# Shaping a nanobody against ribosomal protein L6

A glutamine stands on a strand of ribosomal protein L6, offering an amide that can both donate and accept hydrogen bonds. Beside the strand lies a helical surface rich in leucine. Together they form the site on this Terrabacteria protein that our binder, a nanobody, addresses. Every structure and outcome below is a computer prediction, and none is a laboratory measurement.

Target sequence: MSRIGKKPIEIPSGVTIDVKDNLVTVKGPKGEDSQLVSKNLKLEQNDNELNVIASENPTKIENQEHGLFRSLIANMVLGVTEGYQKNSSNRRNRI

Starting nanobody: DVQLVESGGGLVQPGGSLRLSCAASESVSSLFRVAWYRQGPGEQRELVAVIFGNGNILYADSVKGRFTISRDNAKNMVYLLMSNLRPEDTAVYYCNRGAWAPWGQGTQVTVSS

Backbone model:
């Protein structure tokens, strides 16, 4: 299992991400959102990208959580840049 | 301040279905997101499903295909429809805007034969 999960999350200009005690806070031009994540996950920011990093030898459940939290944070970034108003359908593609 | 109150829990047999309700004190359509969490006996609270203000939805892998989150703006409600329930789904279920917000009492779901 890779310690870096799916591809990095692109961070638009004007978005900041802060991590304190497993609380991930995403702030952008349209608002702010926060989410507690598993203690087994690390976030590493490199300029325009955020990597969600799993533990060294993750269990099956930890791998599932890694994918979920990566997607969750990506959606939070989208929400704080594009807004949370009622204008789109559910996820375009279920996986 | 938005107040979210959980209801609809109960005892159900494996394979059964149950719909949880999350009643909001203000318009649910204007929230950043509403999420369902659960905490099993002796376990940490875990995220189950999320509906965002723009309508995007995410599920934990453990519940994909079995649980459906939805929103009813007219009634200021968020629902979690749980199908094909398993004993490991036994937990207290909570709805919340996020971990920074106060938690409600939750609603107990018990899946047992």

Residues are numbered sequentially along each chain, without an antibody numbering scheme. In the starting model, the binder's R33 and Y37 hydrogen-bond to that glutamine, the target's Q35. The binder's L47, F52 and L58 lie against the helix carrying target L68 and L72, while CDR3 meets the strand at target S34 and L36. Each trial makes one replacement in the incumbent, the best design so far, and is judged against it.

## Trial 1: R33N

The replacement R33N, in CDR1, is predicted to worsen binding. The binder's arginine forms a salt bridge with target D33 and hydrogen-bonds to target Q35 and the backbone of S34. With asparagine, the complex cannot be modelled reliably. A short, neutral amide cannot form the salt bridge and probably lacks the reach to serve these partners.

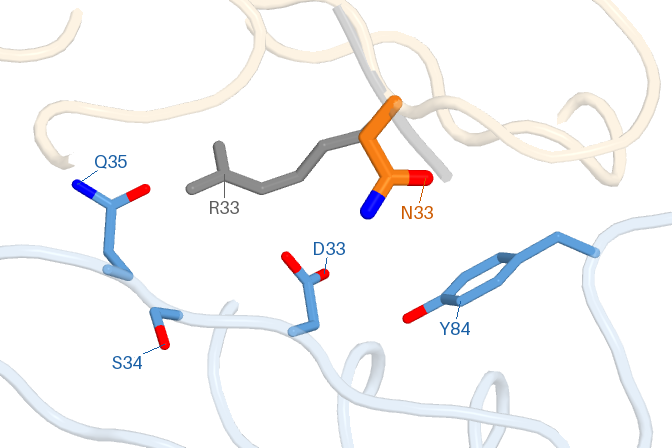
R33N laid onto the incumbent's pose near target D33, S34, Q35 and Y84, with the old side chain gray, the new one orange and target residues blue. The close-ups each come from a single predicted structure, whose polar contacts are dashed; the description keeps to bonds found in a majority of the models.

## Trial 2: F32R

For F32R, also in CDR1, the computed verdict is a large loss. The binder's phenylalanine rests against target G31, E32 and Y84, whereas the arginine variant finds no dependable placement. Although target E32 offers an opposite charge, a flexible cation seems a poor substitute for a flat, nonpolar ring here.

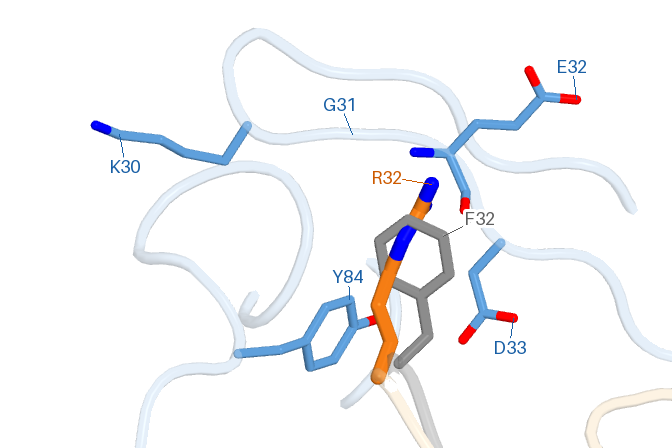
F32R superimposed on the incumbent's pose, with target K30, G31, E32, D33 and Y84.

## Trial 3: F52T

With F52T, in CDR2, the nanobody is expected to bind far more loosely than the incumbent. Its phenylalanine lies across target L72, N75 and Y84, and with threonine the binding geometry becomes uncertain. The smaller, more polar side chain presumably leaves much of this patch uncovered.

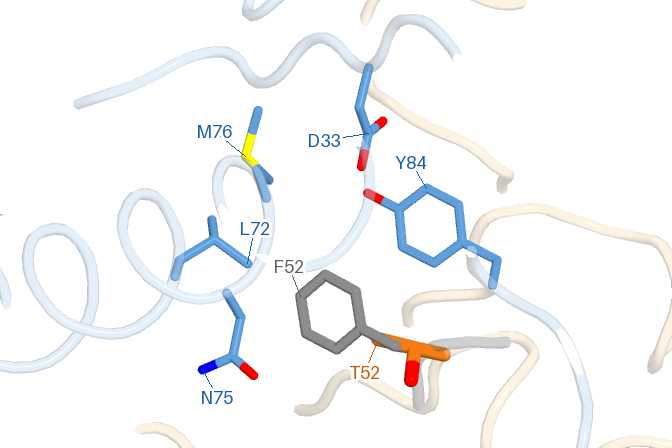
F52T laid onto the incumbent's pose beside target D33, L72, N75, M76 and Y84.

## Trial 4: F32N

After F32N, predicted binding deteriorates sharply. The ring that meets target G31, E32 and Y84 is again removed, and again no trustworthy complex emerges. Since a long charged residue and a short neutral one fare alike, the likely cause is loss of the nonpolar surface itself.

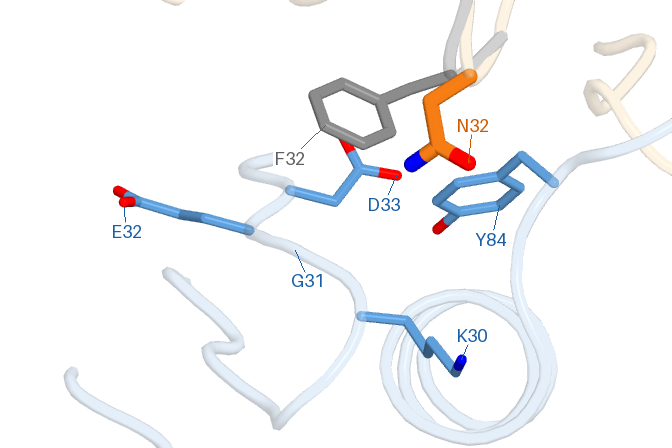
F32N overlaid on the incumbent's pose near target K30, G31, E32, D33 and Y84.

## Trial 5: G53R

The G53R variant, altered in CDR2, is predicted to be better able to bind. The binder's glycine only grazes target Y84 and K86, and the arginine makes similarly slight contact with target K30 and G79. The whole pose shifts, however: binder W100 gains contact with target L23, while binder F32 leaves target Y84.

The arginine's own contacts do not explain the gain, which may come from the reseating of the nanobody. G53R is carried forward.

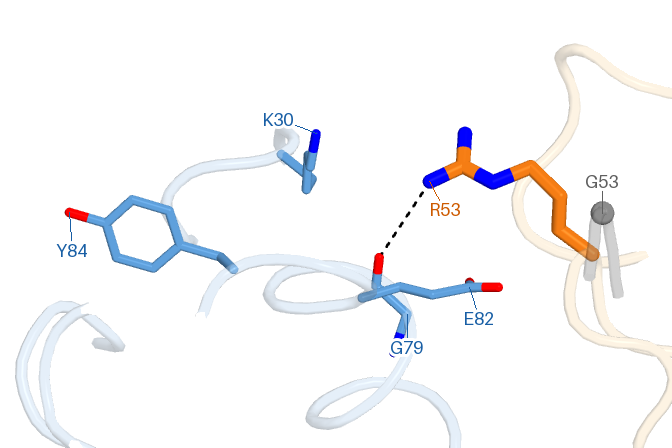
G53R with target K30, G79, E82 and Y84.

## Trial 6: F52V

The replacement F52V greatly worsens modelled binding. In the new incumbent, F52 covers target L72 and N75, but the valine variant cannot be placed with any assurance. Valine has roughly the shape of threonine without its hydroxyl, so polarity alone is unlikely to explain trial 3. The position appears to need the reach or breadth of the ring.

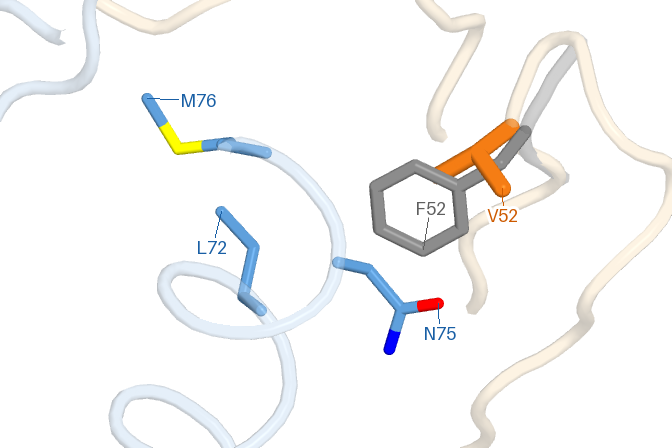
F52V laid onto the incumbent's pose near target L72, N75 and M76.

## Trial 7: A99G

For A99G, in CDR3, the computed verdict is a gain. The binder's alanine sits against target S34, Q35 and L36 and makes a backbone-to-backbone hydrogen bond with S34. Glycine merely brushes L36, but its neighbour, binder G98, now hydrogen-bonds through its backbone to target Q35 and to the backbone of L36. Binder R33 also gains contact with target M76.

Glycine permits backbone angles that alanine disfavors, which plausibly lets the loop settle along the target strand. A residue can thus give up contacts while its neighbours benefit. A99G joins G53R in the incumbent.

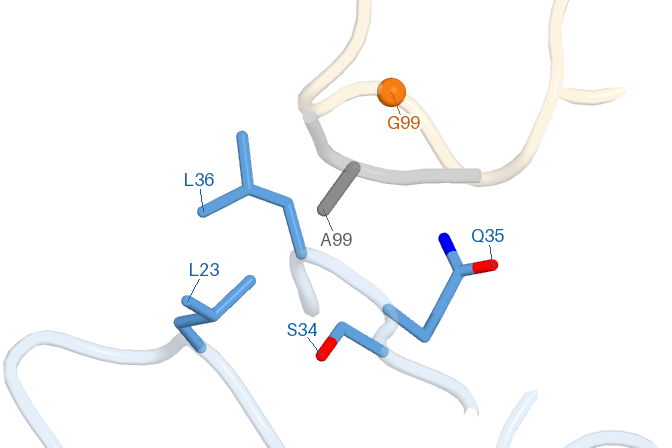
A99G beside target L23, S34, Q35 and L36.

## Trial 8: V50W

With V50W, in CDR2, the nanobody is predicted to be a much looser binder. Its valine makes only glancing contact with target L72, and with tryptophan no reliable arrangement is found. The indole is probably too bulky for the space between the proteins.

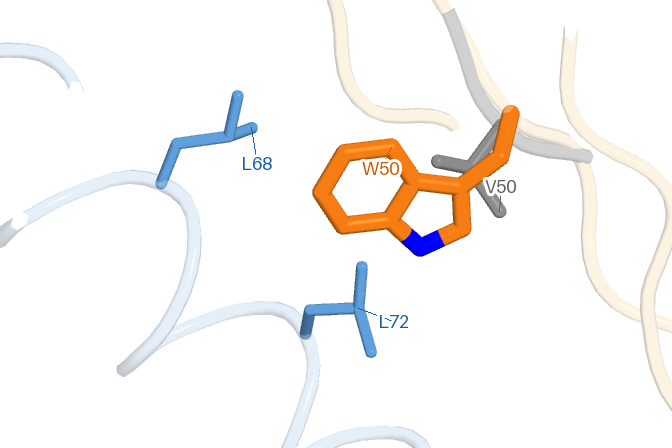
V50W superimposed on the incumbent's pose, with target L68 and L72.

## Trial 9: L58V

Following L58V, at the end of CDR2, expected binding deteriorates. The binder's leucine spans target L68, S71 and L72, whereas valine reaches only S71 and L72. Elsewhere, binder L47 and V50 gain contact with target L72, and binder F32 with target K30. Against this, binder R33 leaves target M76, and the hydrogen bonds from binder G98 and W100 to the backbones of target L36 and S34, respectively, disappear.

Shortening a side chain at the helix therefore seems to disturb the fit as far away as the strand.

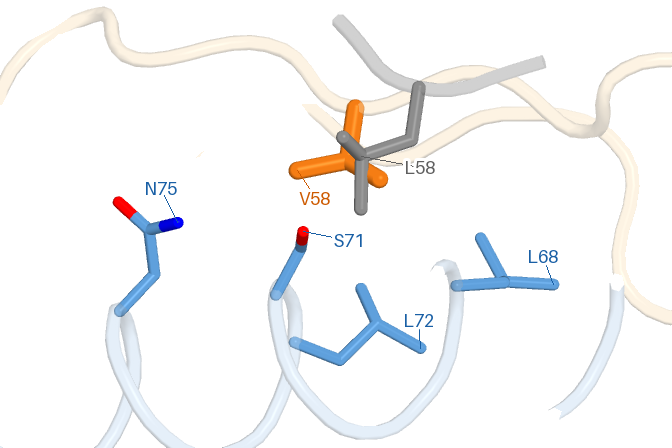
L58V against target L68, S71, L72 and N75.

## Trial 10: G99K

The G99K variant is predicted to be far less able to bind. The binder's glycine scarcely meets target L36, and lysine leaves the complex without a credible geometry. Together with trial 7, this suggests that any side chain here may hinder the loop's close approach to the strand, a long charged one especially.

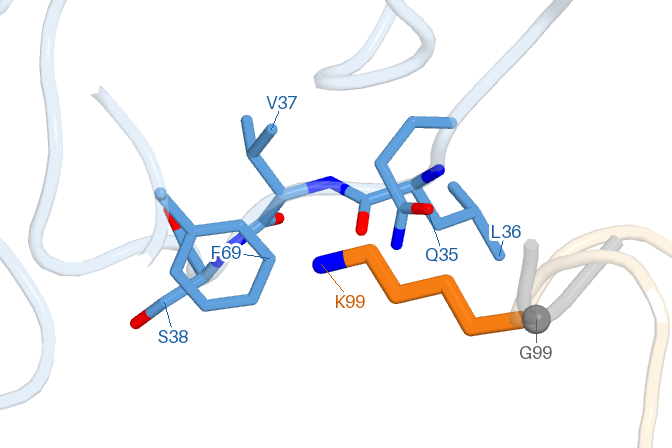
G99K laid onto the incumbent's pose near target Q35, L36, V37, S38 and F69.

## Trial 11: L58H

The replacement L58H makes computed binding much worse. Leucine's fit against target L68, S71 and L72 gives way to an uncertain pose. Histidine is polar and planar, and probably suits this largely aliphatic patch poorly. With the valine result, this points to a need for both length and nonpolar character.

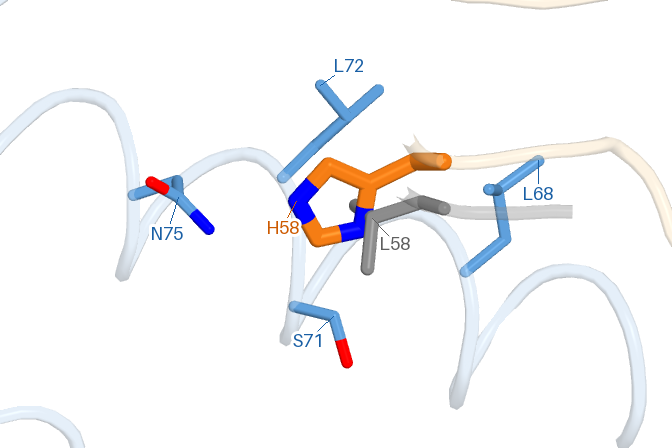
L58H with target L68, S71, L72 and N75.

## Trial 12: V50F

For V50F, the predicted verdict is a heavy loss. The binder's phenylalanine does press against target L72, which valine only skims, so that contact alone does not account for the result. As with tryptophan, crowding is a reasonable inference. More contact at one residue need not mean a better interface.

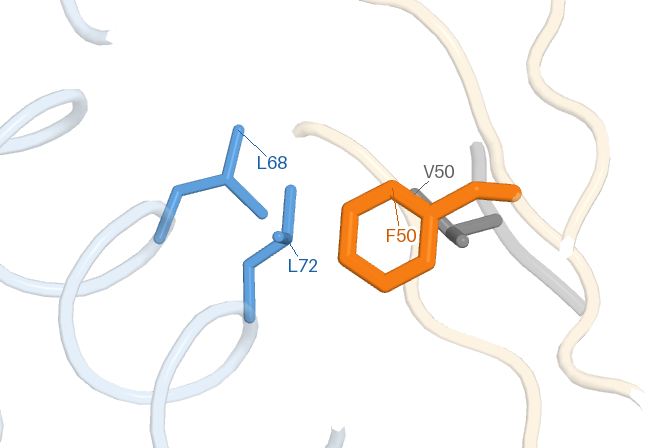
V50F beside target L68 and L72.

## Trial 13: R33H

With R33H, the nanobody is expected to bind far more tightly than the incumbent. Arginine makes a salt bridge with target D33, hydrogen-bonds to Q35 and the S34 backbone, and lies against Q35 and M76. Histidine gives up the salt bridge and the S34 bond, but hydrogen-bonds to both D33 and Q35 while nestling against target L72 and M76. In the framework, the backbones of binder D61 and S62 gain hydrogen bonds to target Q64.

The compact ring seems to suit the boundary between strand and helix, offering nitrogens to the polar side and a flat face to the nonpolar side. Asparagine, in trial 1, has polar groups but no such ring. R33H is carried forward with G53R and A99G.

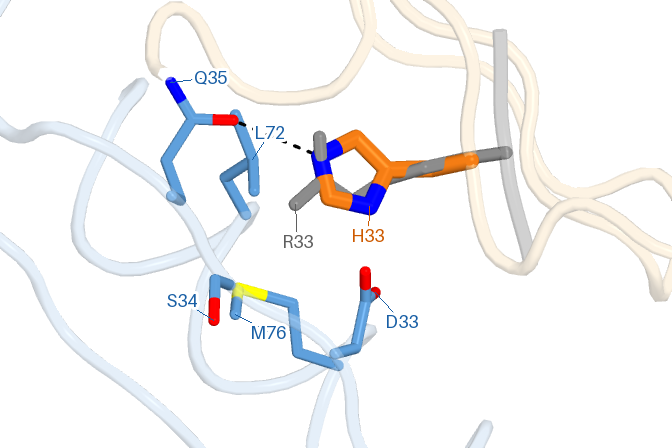
R33H among target D33, S34, Q35, L72 and M76.

## Trial 14: W100S

After W100S, in CDR3, predicted binding remains comparable. The binder's tryptophan leans on target L23 and S34 and hydrogen-bonds to the S34 backbone, while serine makes only faint contact with target L23 and L36. The lost contacts apparently contribute little on balance, for reasons the structure does not reveal. The incumbent keeps W100.

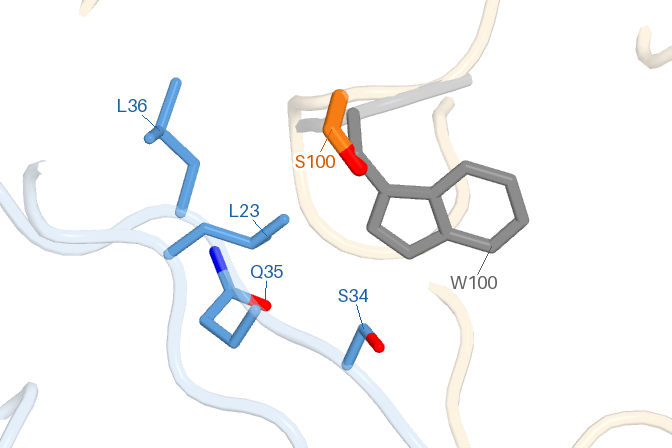
W100S near target L23, S34, Q35 and L36.

## Trial 15: F52S

The F52S variant is modelled as much less able to bind. Phenylalanine covers target L72 and N75, but serine only brushes target Q35 and L72, and the nanobody adopts a different pose. Taken with threonine and valine, this suggests that the ring helps fix the binder's position on the helix.

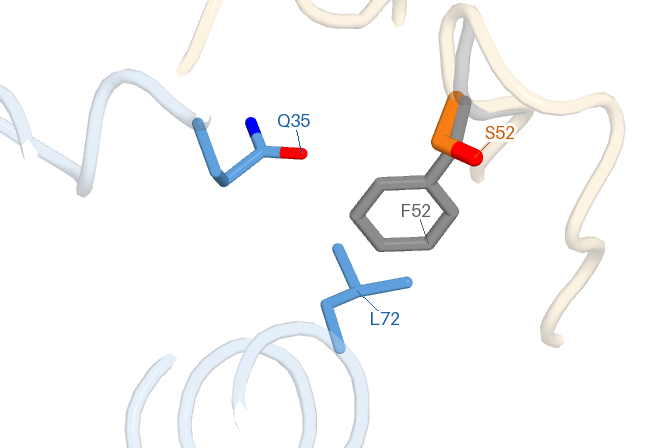
F52S with target Q35 and L72, the old binder laid onto the new pose.

## Trial 16: H33Y

The replacement H33Y severely worsens predicted binding. Histidine hydrogen-bonds to target D33 and Q35 and contacts L72 and M76, whereas tyrosine yields no convincing complex. An aromatic ring alone is evidently insufficient. Tyrosine is larger and carries its polar group at the far tip, probably out of register with these partners.

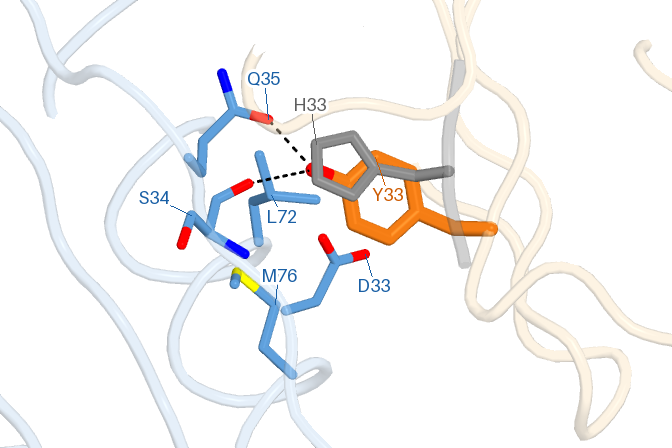
H33Y with target D33, S34, Q35, L72 and M76.

## The resulting design

The best design is that of trial 13, combining R33H, G53R and A99G. It is predicted to bind far better than the starting nanobody, and its interface is modelled with confidence.

Final nanobody: DVQLVESGGGLVQPGGSLRLSCAASESVSSLFHVAWYRQGPGEQRELVAVIFRNGNILYADSVKGRFTISRDNAKNMVYLLMSNLRPEDTAVYYCNRGGWAPWGQGTQVTVSS

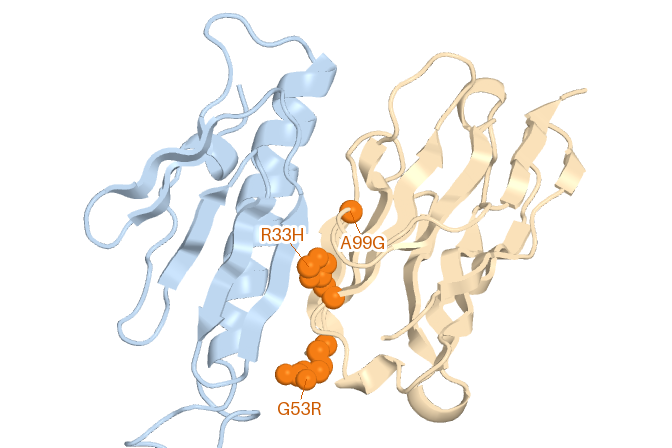
The whole final complex, with the target pale blue, the binder pale orange and the side chains that differ from the start as orange spheres.

## What the target wants from a binder

Where strand meets helix, the predictions favor histidine at binder position 33, linking target D33 and Q35 to L72 and M76. It outperforms arginine despite losing the salt bridge, while asparagine and tyrosine fall short of the residues they replace.

On the helix, they favor phenylalanine at binder position 52, leucine at 58 and the modest valine at 50, all around target L72. Binder position 32 also prefers its phenylalanine, which in the final model covers target K30 through D33, G79 and V80. Along the strand, glycine at binder position 99 is favored, apparently because it lets G98 pair with the backbone of target L36.

Arginine at binder position 53 is predicted to help, perhaps indirectly, and position 100 tolerates serine. The hydrogen bonds from binder Y37, N54 and N56 to target Q35, E82 and N75, respectively, are not tested by replacement.

The predictions argue against small side chains at binder position 52, polar ones at 32, shorter or polar ones at 58, aromatic bulk at 50 and a long charged residue at 99.